Client: The target is IFNe2 from Acipenseroidei: MDLLRRSGLCFLFLCLSQNISLGCKWIQNGEYKHKSSFSLTLLKDMGEKDMSEDVNISIPEELYKLHSKSEIDNKISILHTALGQILKFYKKSEKRTTWDKDQLNQFMSLLHRQKLELNHCKTKGGCVGCKELKQYFKNLKRFLRSQKNSALAWEIIRKKVMDNLIRMELLASHIKNPPAI

The starting minibinder is: QSWPFDESMERFVRETLAQIPNNPRLRRAFARFLAEYFLRGGTPDDIRRLLEFLRRIDPEVARLYEEFLRELQ

A model of the two together, with the target as the first chain:
């Protein structure tokens, strides 16, 4: 009986250890990617497809190019923060854009679900790079105000958000399929 | 990287269609998205299994998915 009890406890500990090391279930099971991919399709379809205008606001490329050494918790914090910032932009865009309202509403619903489920994956830790990410979105908000919330400025914002979503999906892929060491 | 038609994808399809039951534009957009998604990363078996699933739960979206599969190949 003692040996069987000890073996069972050891097996349970191994299972718990493996589950802890797997990271975020929402990402690992593919749910993040499914919703992220559809949200990109909706964002692409709701506005002007052939826009050449851009703004001199650089995407924080180094934040999204996290290496395999980066902590999974930090990657999740980056994703969660970016989703929150994007949602803040679109909270009142209904009155200020020419976009399809149904596509915008579905897009926001997808991102809200992503943010909620990633919140279940977060641990109580800091976020390296979240300040820089928030500053980037603050700069986009400043640009939008300087253009008086024009429809053209909102199309530029849409392009910038698509760029961010693409890099966020790549970052999430490193959580699901970490690079070989 | 495989993009299987698994329980996670099945849940995603059910949930999304439940959110857009009376929106023809979104239903068409979703059907096109599914066709592109599986043509890019799915196996022929995954494509067929999704079609069979769609035929059971939403025959209109199933027809649209099938149309986009032909159009995008």
């Amino acid at each position: 009986m003692d040996l069987l009890r000890r073996s069972g406890l050891c097996f349970l500990f191994l299972c718990l250890s493996q589950n802890i090391s797997l990271g975020c279930k929402w990402i690992q099971n593919g749910e993040y990617k499914h919703k992220s991919s559809f949200s990109l399709t909706l964002l692409k379809d709701m506005g002007e497809k052939d826009m050449s205008e851009d703004v001199n606001i650089s995407i924080p490329e180094e934040l999204y190019k996290l290496h395999s050494k980066s902590e999974i918790d930090n990657k999740i914090s980056i994703l969660h923060t970016a989703l929150g910032q994007i949602l803040k932009f679109y909270k009142k865009s209904e009155k200020r854009t020419t976009w399809d309202k149904d596509q915008l509403n579905q897009f926001m619903s997808l991102l809200h679900r992503q943010k909620l489920e990633l919140n279940h994956c977060k641990t109580k830790g800091g976020c390296v790079g979240c300040k820089e990410l928030k500053q980037y979105f603050k700069n986009l908000k400043r640009f939008l105000r300087s253009q008086k919330n024009s429809a053209l400025a909102w199309e530029i914002i849409r392009k910038k958000v698509m760029d961010n979503l693409i890099r966020m999906e790549l970052l999430a892929s490193h959580i699901k399929n970490p690079p070989a060491i | 990287q495989s993009w299987p038609f698994d329980e996670s994808m099945e849940r995603f399809v059910r949930e999304t269609l439940a959110q857009i039951p009376n929106n023809p534009r979104l239903r068409r957009a979703f059907a096109r998205f599914l066709a592109e998604y599986f043509l890019r990363g799915g196996t022929p078996d995954d494509i067929r299994r999704l079609l069979e699933f769609l035929r059971r739960i939403d025959p209109e979206v199933a027809r649209l998915y099938e149309e986009f599969l032909r159009e995008l190949q």

Consultant: Every structure and outcome here is a prediction, with no binding measurements behind it.

Client: Binder L26 lies against target D102, Q103 and Q106, and binder F33 against target S37, F38 and T41. What do L26E and F33K do?

Consultant: The variant comes out far behind the starting design, our first reference, in the prediction, with no reliable placement on the target. Glutamate may repel target D102, and lysine may sit poorly against target F38.

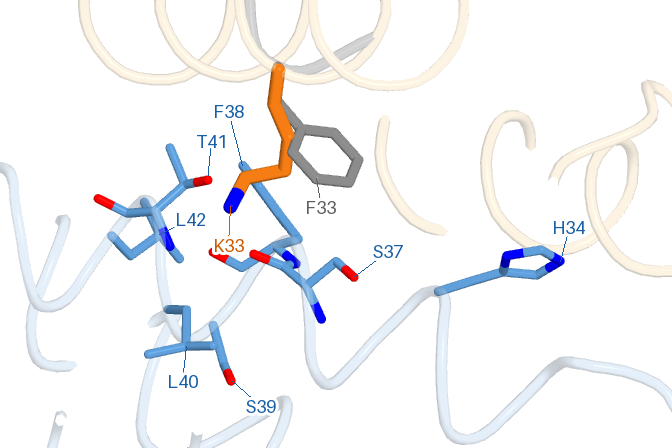
F33K overlaid on the reference pose near target S37, F38 and T41, with the old side chain gray, the new orange and target residues blue. The close-ups each come from a single predicted structure, whose polar contacts are dashed; the discussion ignores those that don't recur across predictions.

Client: What about A29W with F33I? The alanine only grazes target F38, which the phenylalanine rests against.

Consultant: This falls far behind, and its pose is uncertain. Tryptophan may be too bulky, or branched isoleucine may fit badly where a flat ring lay.

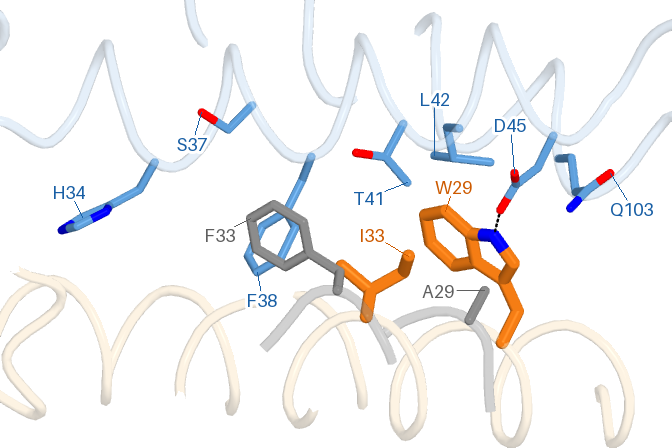
A29W and F33I near target F38, T41 and L42.

Client: And F12N with Q19M? Binder F12 nestles among target H34, K35 and F38, while binder Q19 hydrogen-bonds to target Q106.

Consultant: The prediction puts it far behind, without a trustworthy complex. Small, polar asparagine probably cannot replace the ring's broad contact, though the methionine may contribute.

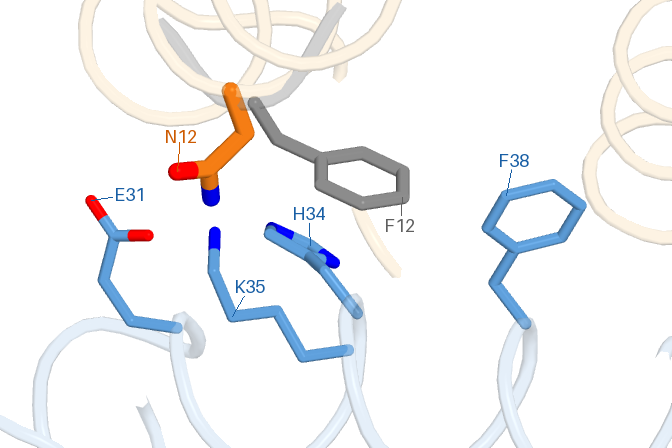
F12N overlaid on the reference pose beside target H34, K35 and F38.

Client: Take Q19D with A29I, changing the partner of target Q106 and the alanine near target F38.

Consultant: It comes out far ahead and becomes the reference. Binder D19 only skims target Q106 and S109, but I29 leans on target Q103, which also gains a hydrogen bond from binder R25. Isoleucine plausibly fills space that alanine left open, although neither change is tested alone.

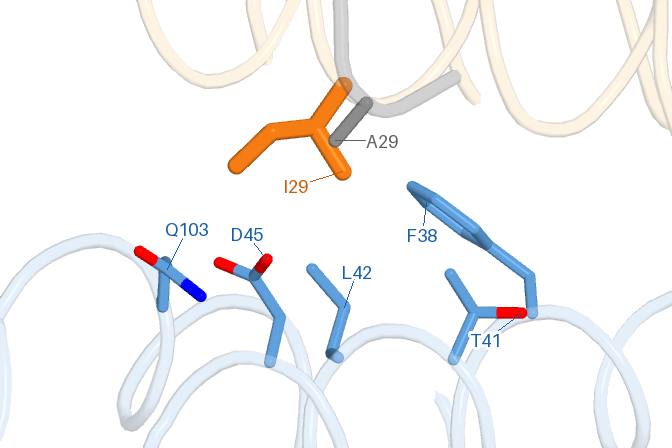
A29I among target F38, D45 and Q103.

Client: How about L26H with F33Q? The leucine now touches target D102 and Q103; the phenylalanine still covers target S37, F38 and T41.

Consultant: That lands far behind, with no dependable pose. Making both positions more polar may remove too much nonpolar contact from the binder's second helix.

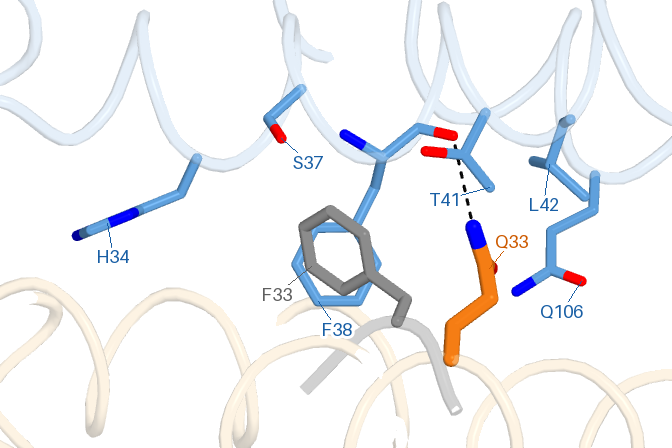
F33Q facing target S37, F38 and T41.

Client: Binder R11 forms a salt bridge with target E31. What if R11Y accompanies F33I, beside target F38?

Consultant: It trails far behind and cannot be placed with confidence. Tyrosine lacks the charge for that bridge. F33I now appears in both this setback and an earlier one, which is suggestive but does not isolate it.

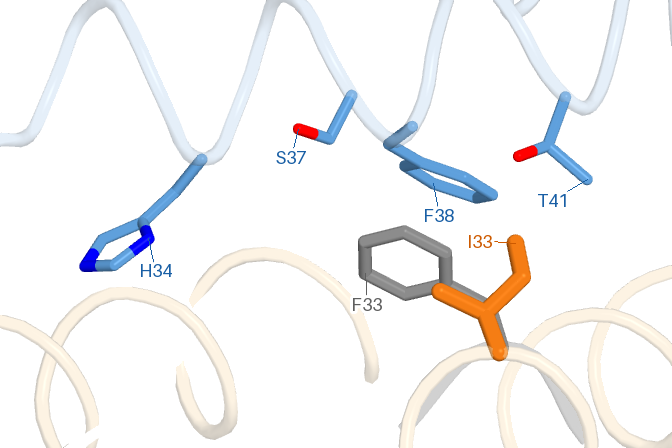
F33I beside target H34, S37, F38 and T41.

Client: And M9T with F33S? The methionine rests on target H34, next to the patch under binder F33.

Consultant: The prediction is about level, so the reference stays. Binder T9 hardly reaches target H34, and binder Y37 loses its hydrogen bond there. However, binder S33 hydrogen-bonds to target T41, the binder's S2 backbone bonds to target K33, and binder W3 and I29 meet target S37 and L42, respectively. These gains may offset the lost ring.

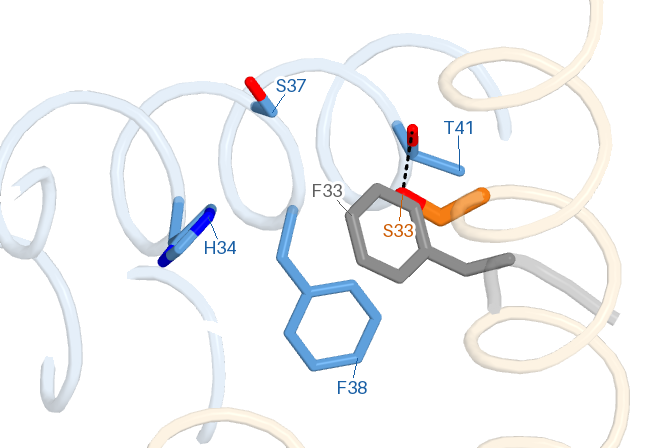
F33S near target S37, F38 and T41.

Client: Binder S8 touches target E31 and hydrogen-bonds to the target's H34 and N29 backbone; binder D19 skims target Q106 and S109. What of S8Y with D19F?

Consultant: The pair comes out far behind, leaving the pose unresolved. Tyrosine may crowd a spot suited to serine, though the added phenylalanine could also be responsible.

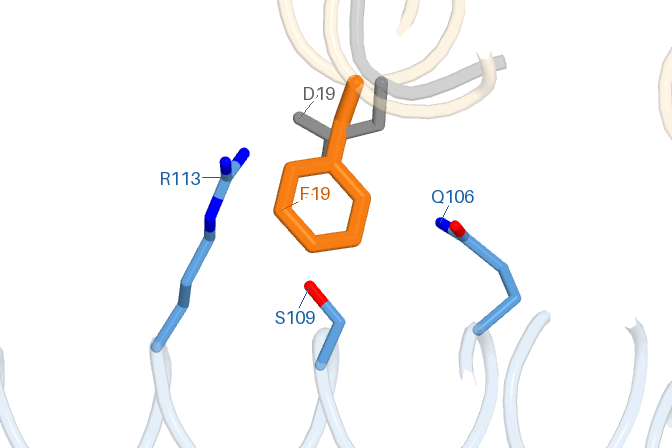
D19F overlaid on the reference pose near target Q106, S109 and R113.

Client: Consider R11Q with F12L, changing the bridge to target E31 and the ring against target H34, K35 and F38.

Consultant: This is far behind, with no convincing arrangement. Glutamine is uncharged and leucine offers less surface than phenylalanine, so either could loosen the first helix's predicted hold.

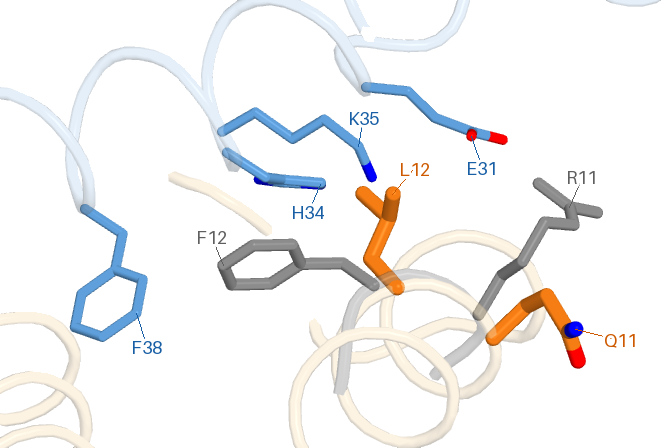
R11Q and F12L overlaid on the reference pose by target E31, H34, K35 and F38.

Client: What about D19R with I29R? The aspartate makes little contact, and the isoleucine sits on target Q103.

Consultant: It comes out behind. Binder R19 hydrogen-bonds to target S109 and binder R29 forms a salt bridge with target D45, but binder R25 loses its bond to target Q103. The new polar contacts may not repay the cost of confining long, well-hydrated side chains.

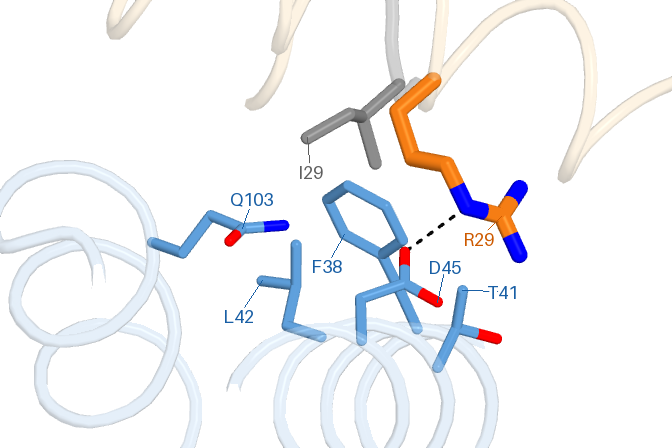
I29R near target D45 and Q103.

Client: And F33Y with Y37Q? Both old rings touch target S37, and binder Y37 hydrogen-bonds to target H34.

Consultant: It runs about even and is not kept. Binder Y33 preserves the ring's contacts and hydrogen-bonds to the target's S37 and F38 backbone, while binder Q37 scarcely reaches target S37. Binder S2 and W3 also gain contacts, so gains and losses may cancel.

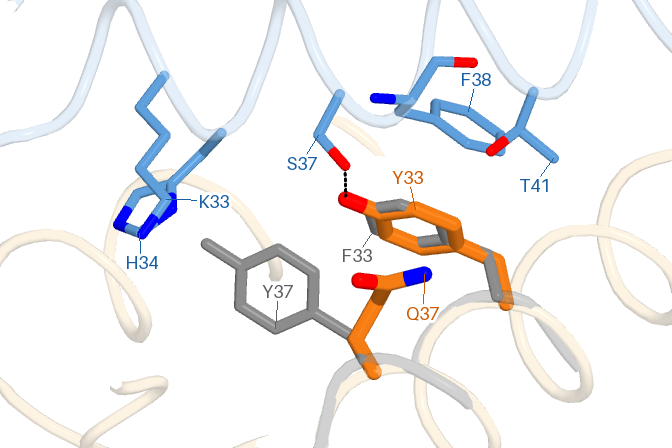
F33Y and Y37Q opposite target H34, S37 and F38.

Client: Binder L26 meets target D102 and Q103, and binder F30 meets target F38. How do L26Q and F30I fare?

Consultant: They fall behind in the prediction. Both positions keep their partners; binder I29 gains target F38, while binder W3 loses target K33. These contacts do not clearly explain the result.

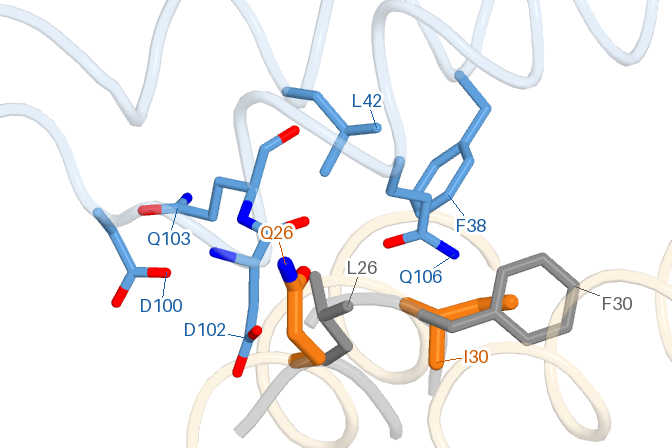
L26Q and F30I near target F38, D102 and Q103.

Client: What happens with T16Q and F33H, where both old residues lie against target F38?

Consultant: This variant comes out ahead and is the new reference. Binder Q16 still touches target F38, and binder H33 keeps the ring's contacts while hydrogen-bonding to target T41. A ring with a polar edge may suit this partly polar patch, though the changes come together. The gain comes despite binder S8 losing contact with target E31 and binder E15 lying near that like charge.

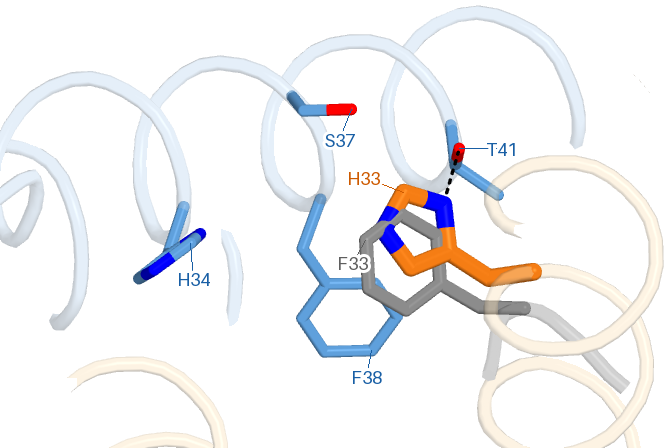
F33H against target S37, F38 and T41.

Client: Binder I29 now contacts target D45 and Q103, and binder Y37 still bonds to target H34. What about I29V with Y37S?

Consultant: Neither ahead nor behind, so the reference holds. Both smaller side chains merely brush the target, and binder R25 loses its bond to target Q103, while binder W3 gains target S37. The contacts leave it unclear why this costs so little.

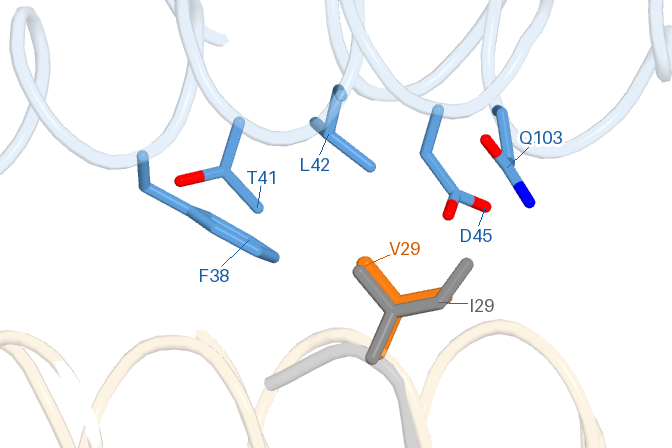
I29V near target L42, D45 and Q103.

Client: And E15D with R25L? Binder E15 forms salt bridges with target K35 and R113; binder R25 bridges to target D100 and bonds to target Q103.

Consultant: The prediction drops far behind, with no credible pose. Aspartate keeps the charge but may lack the reach, and leucine can make neither a salt bridge nor a side-chain hydrogen bond.

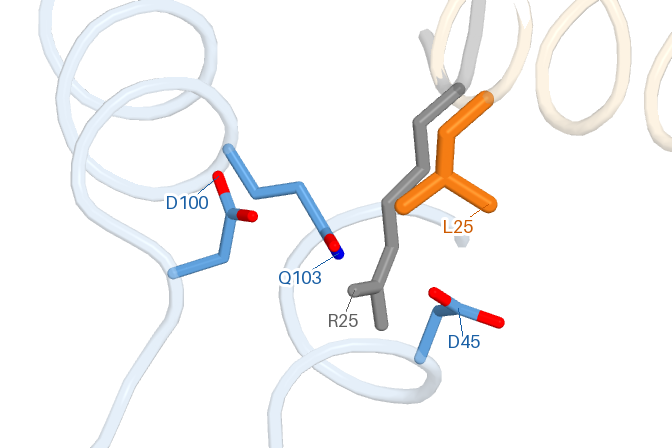
R25L overlaid on the reference pose near target D100 and Q103.

Client: What of Q16T with N23R? The glutamine touches target F38, and the asparagine hydrogen-bonds to target D102.

Consultant: It comes out about level and is not adopted. Binder T16 still contacts target F38, binder R23 forms a salt bridge with target D102, and binder Y37 loses its bond to target H34. This hints that F33H mattered more than T16Q earlier, unless arginine masks a loss.

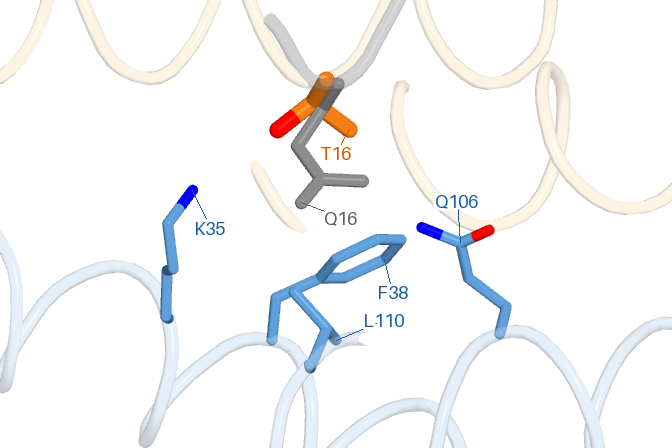
Q16T beside target K35, F38 and Q106.

Client: Which design is best overall?

Consultant: The one carrying T16Q, Q19D, A29I and F33H, which is far ahead of the start and has a confidently predicted interface: QSWPFDESMERFVREQLADIPNNPRLRRIFARHLAEYFLRGGTPDDIRRLLEFLRRIDPEVARLYEEFLRELQ

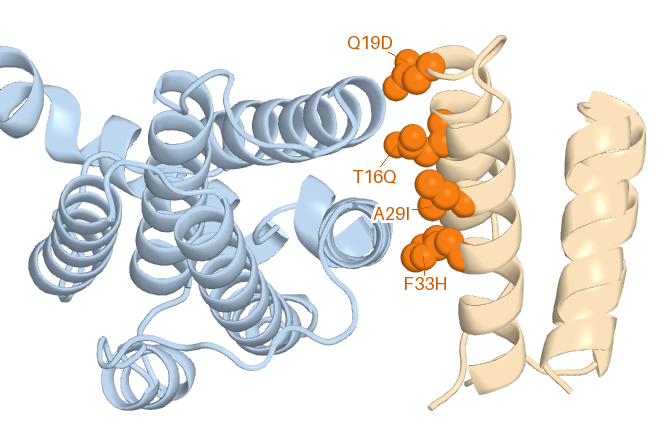
The final complex, with the target pale blue, the binder pale orange and side chains changed from the start as orange spheres.

Client: So what does this target want from a binder?

Consultant: The predictions favor nonpolar contact around target F38, supplied by binder F12 and F30, with binder L26 against target D102 and Q103. At binder position 29 they favor a medium hydrophobic side chain, isoleucine or valine, alongside aspartate at 19. Position 33 does best with histidine, alongside Q16, reaching target T41; phenylalanine, tyrosine and serine are also workable in the combinations seen.

Around that center, they favor complementary charges: binder R11 for target E31, binder E15 for target K35 and R113, and binder R25 for target D100. A small hydrogen-bonding residue appears to suit binder position 8, while 9, 16, 23 and 37 seem more tolerant.

They disfavor variants that replace binder F12, make L26 polar, disturb those salt bridges, put very large residues at 8, 19 or 29, or place lysine, isoleucine or glutamine at 33. Because every change comes paired with another, these single-position preferences remain inferences.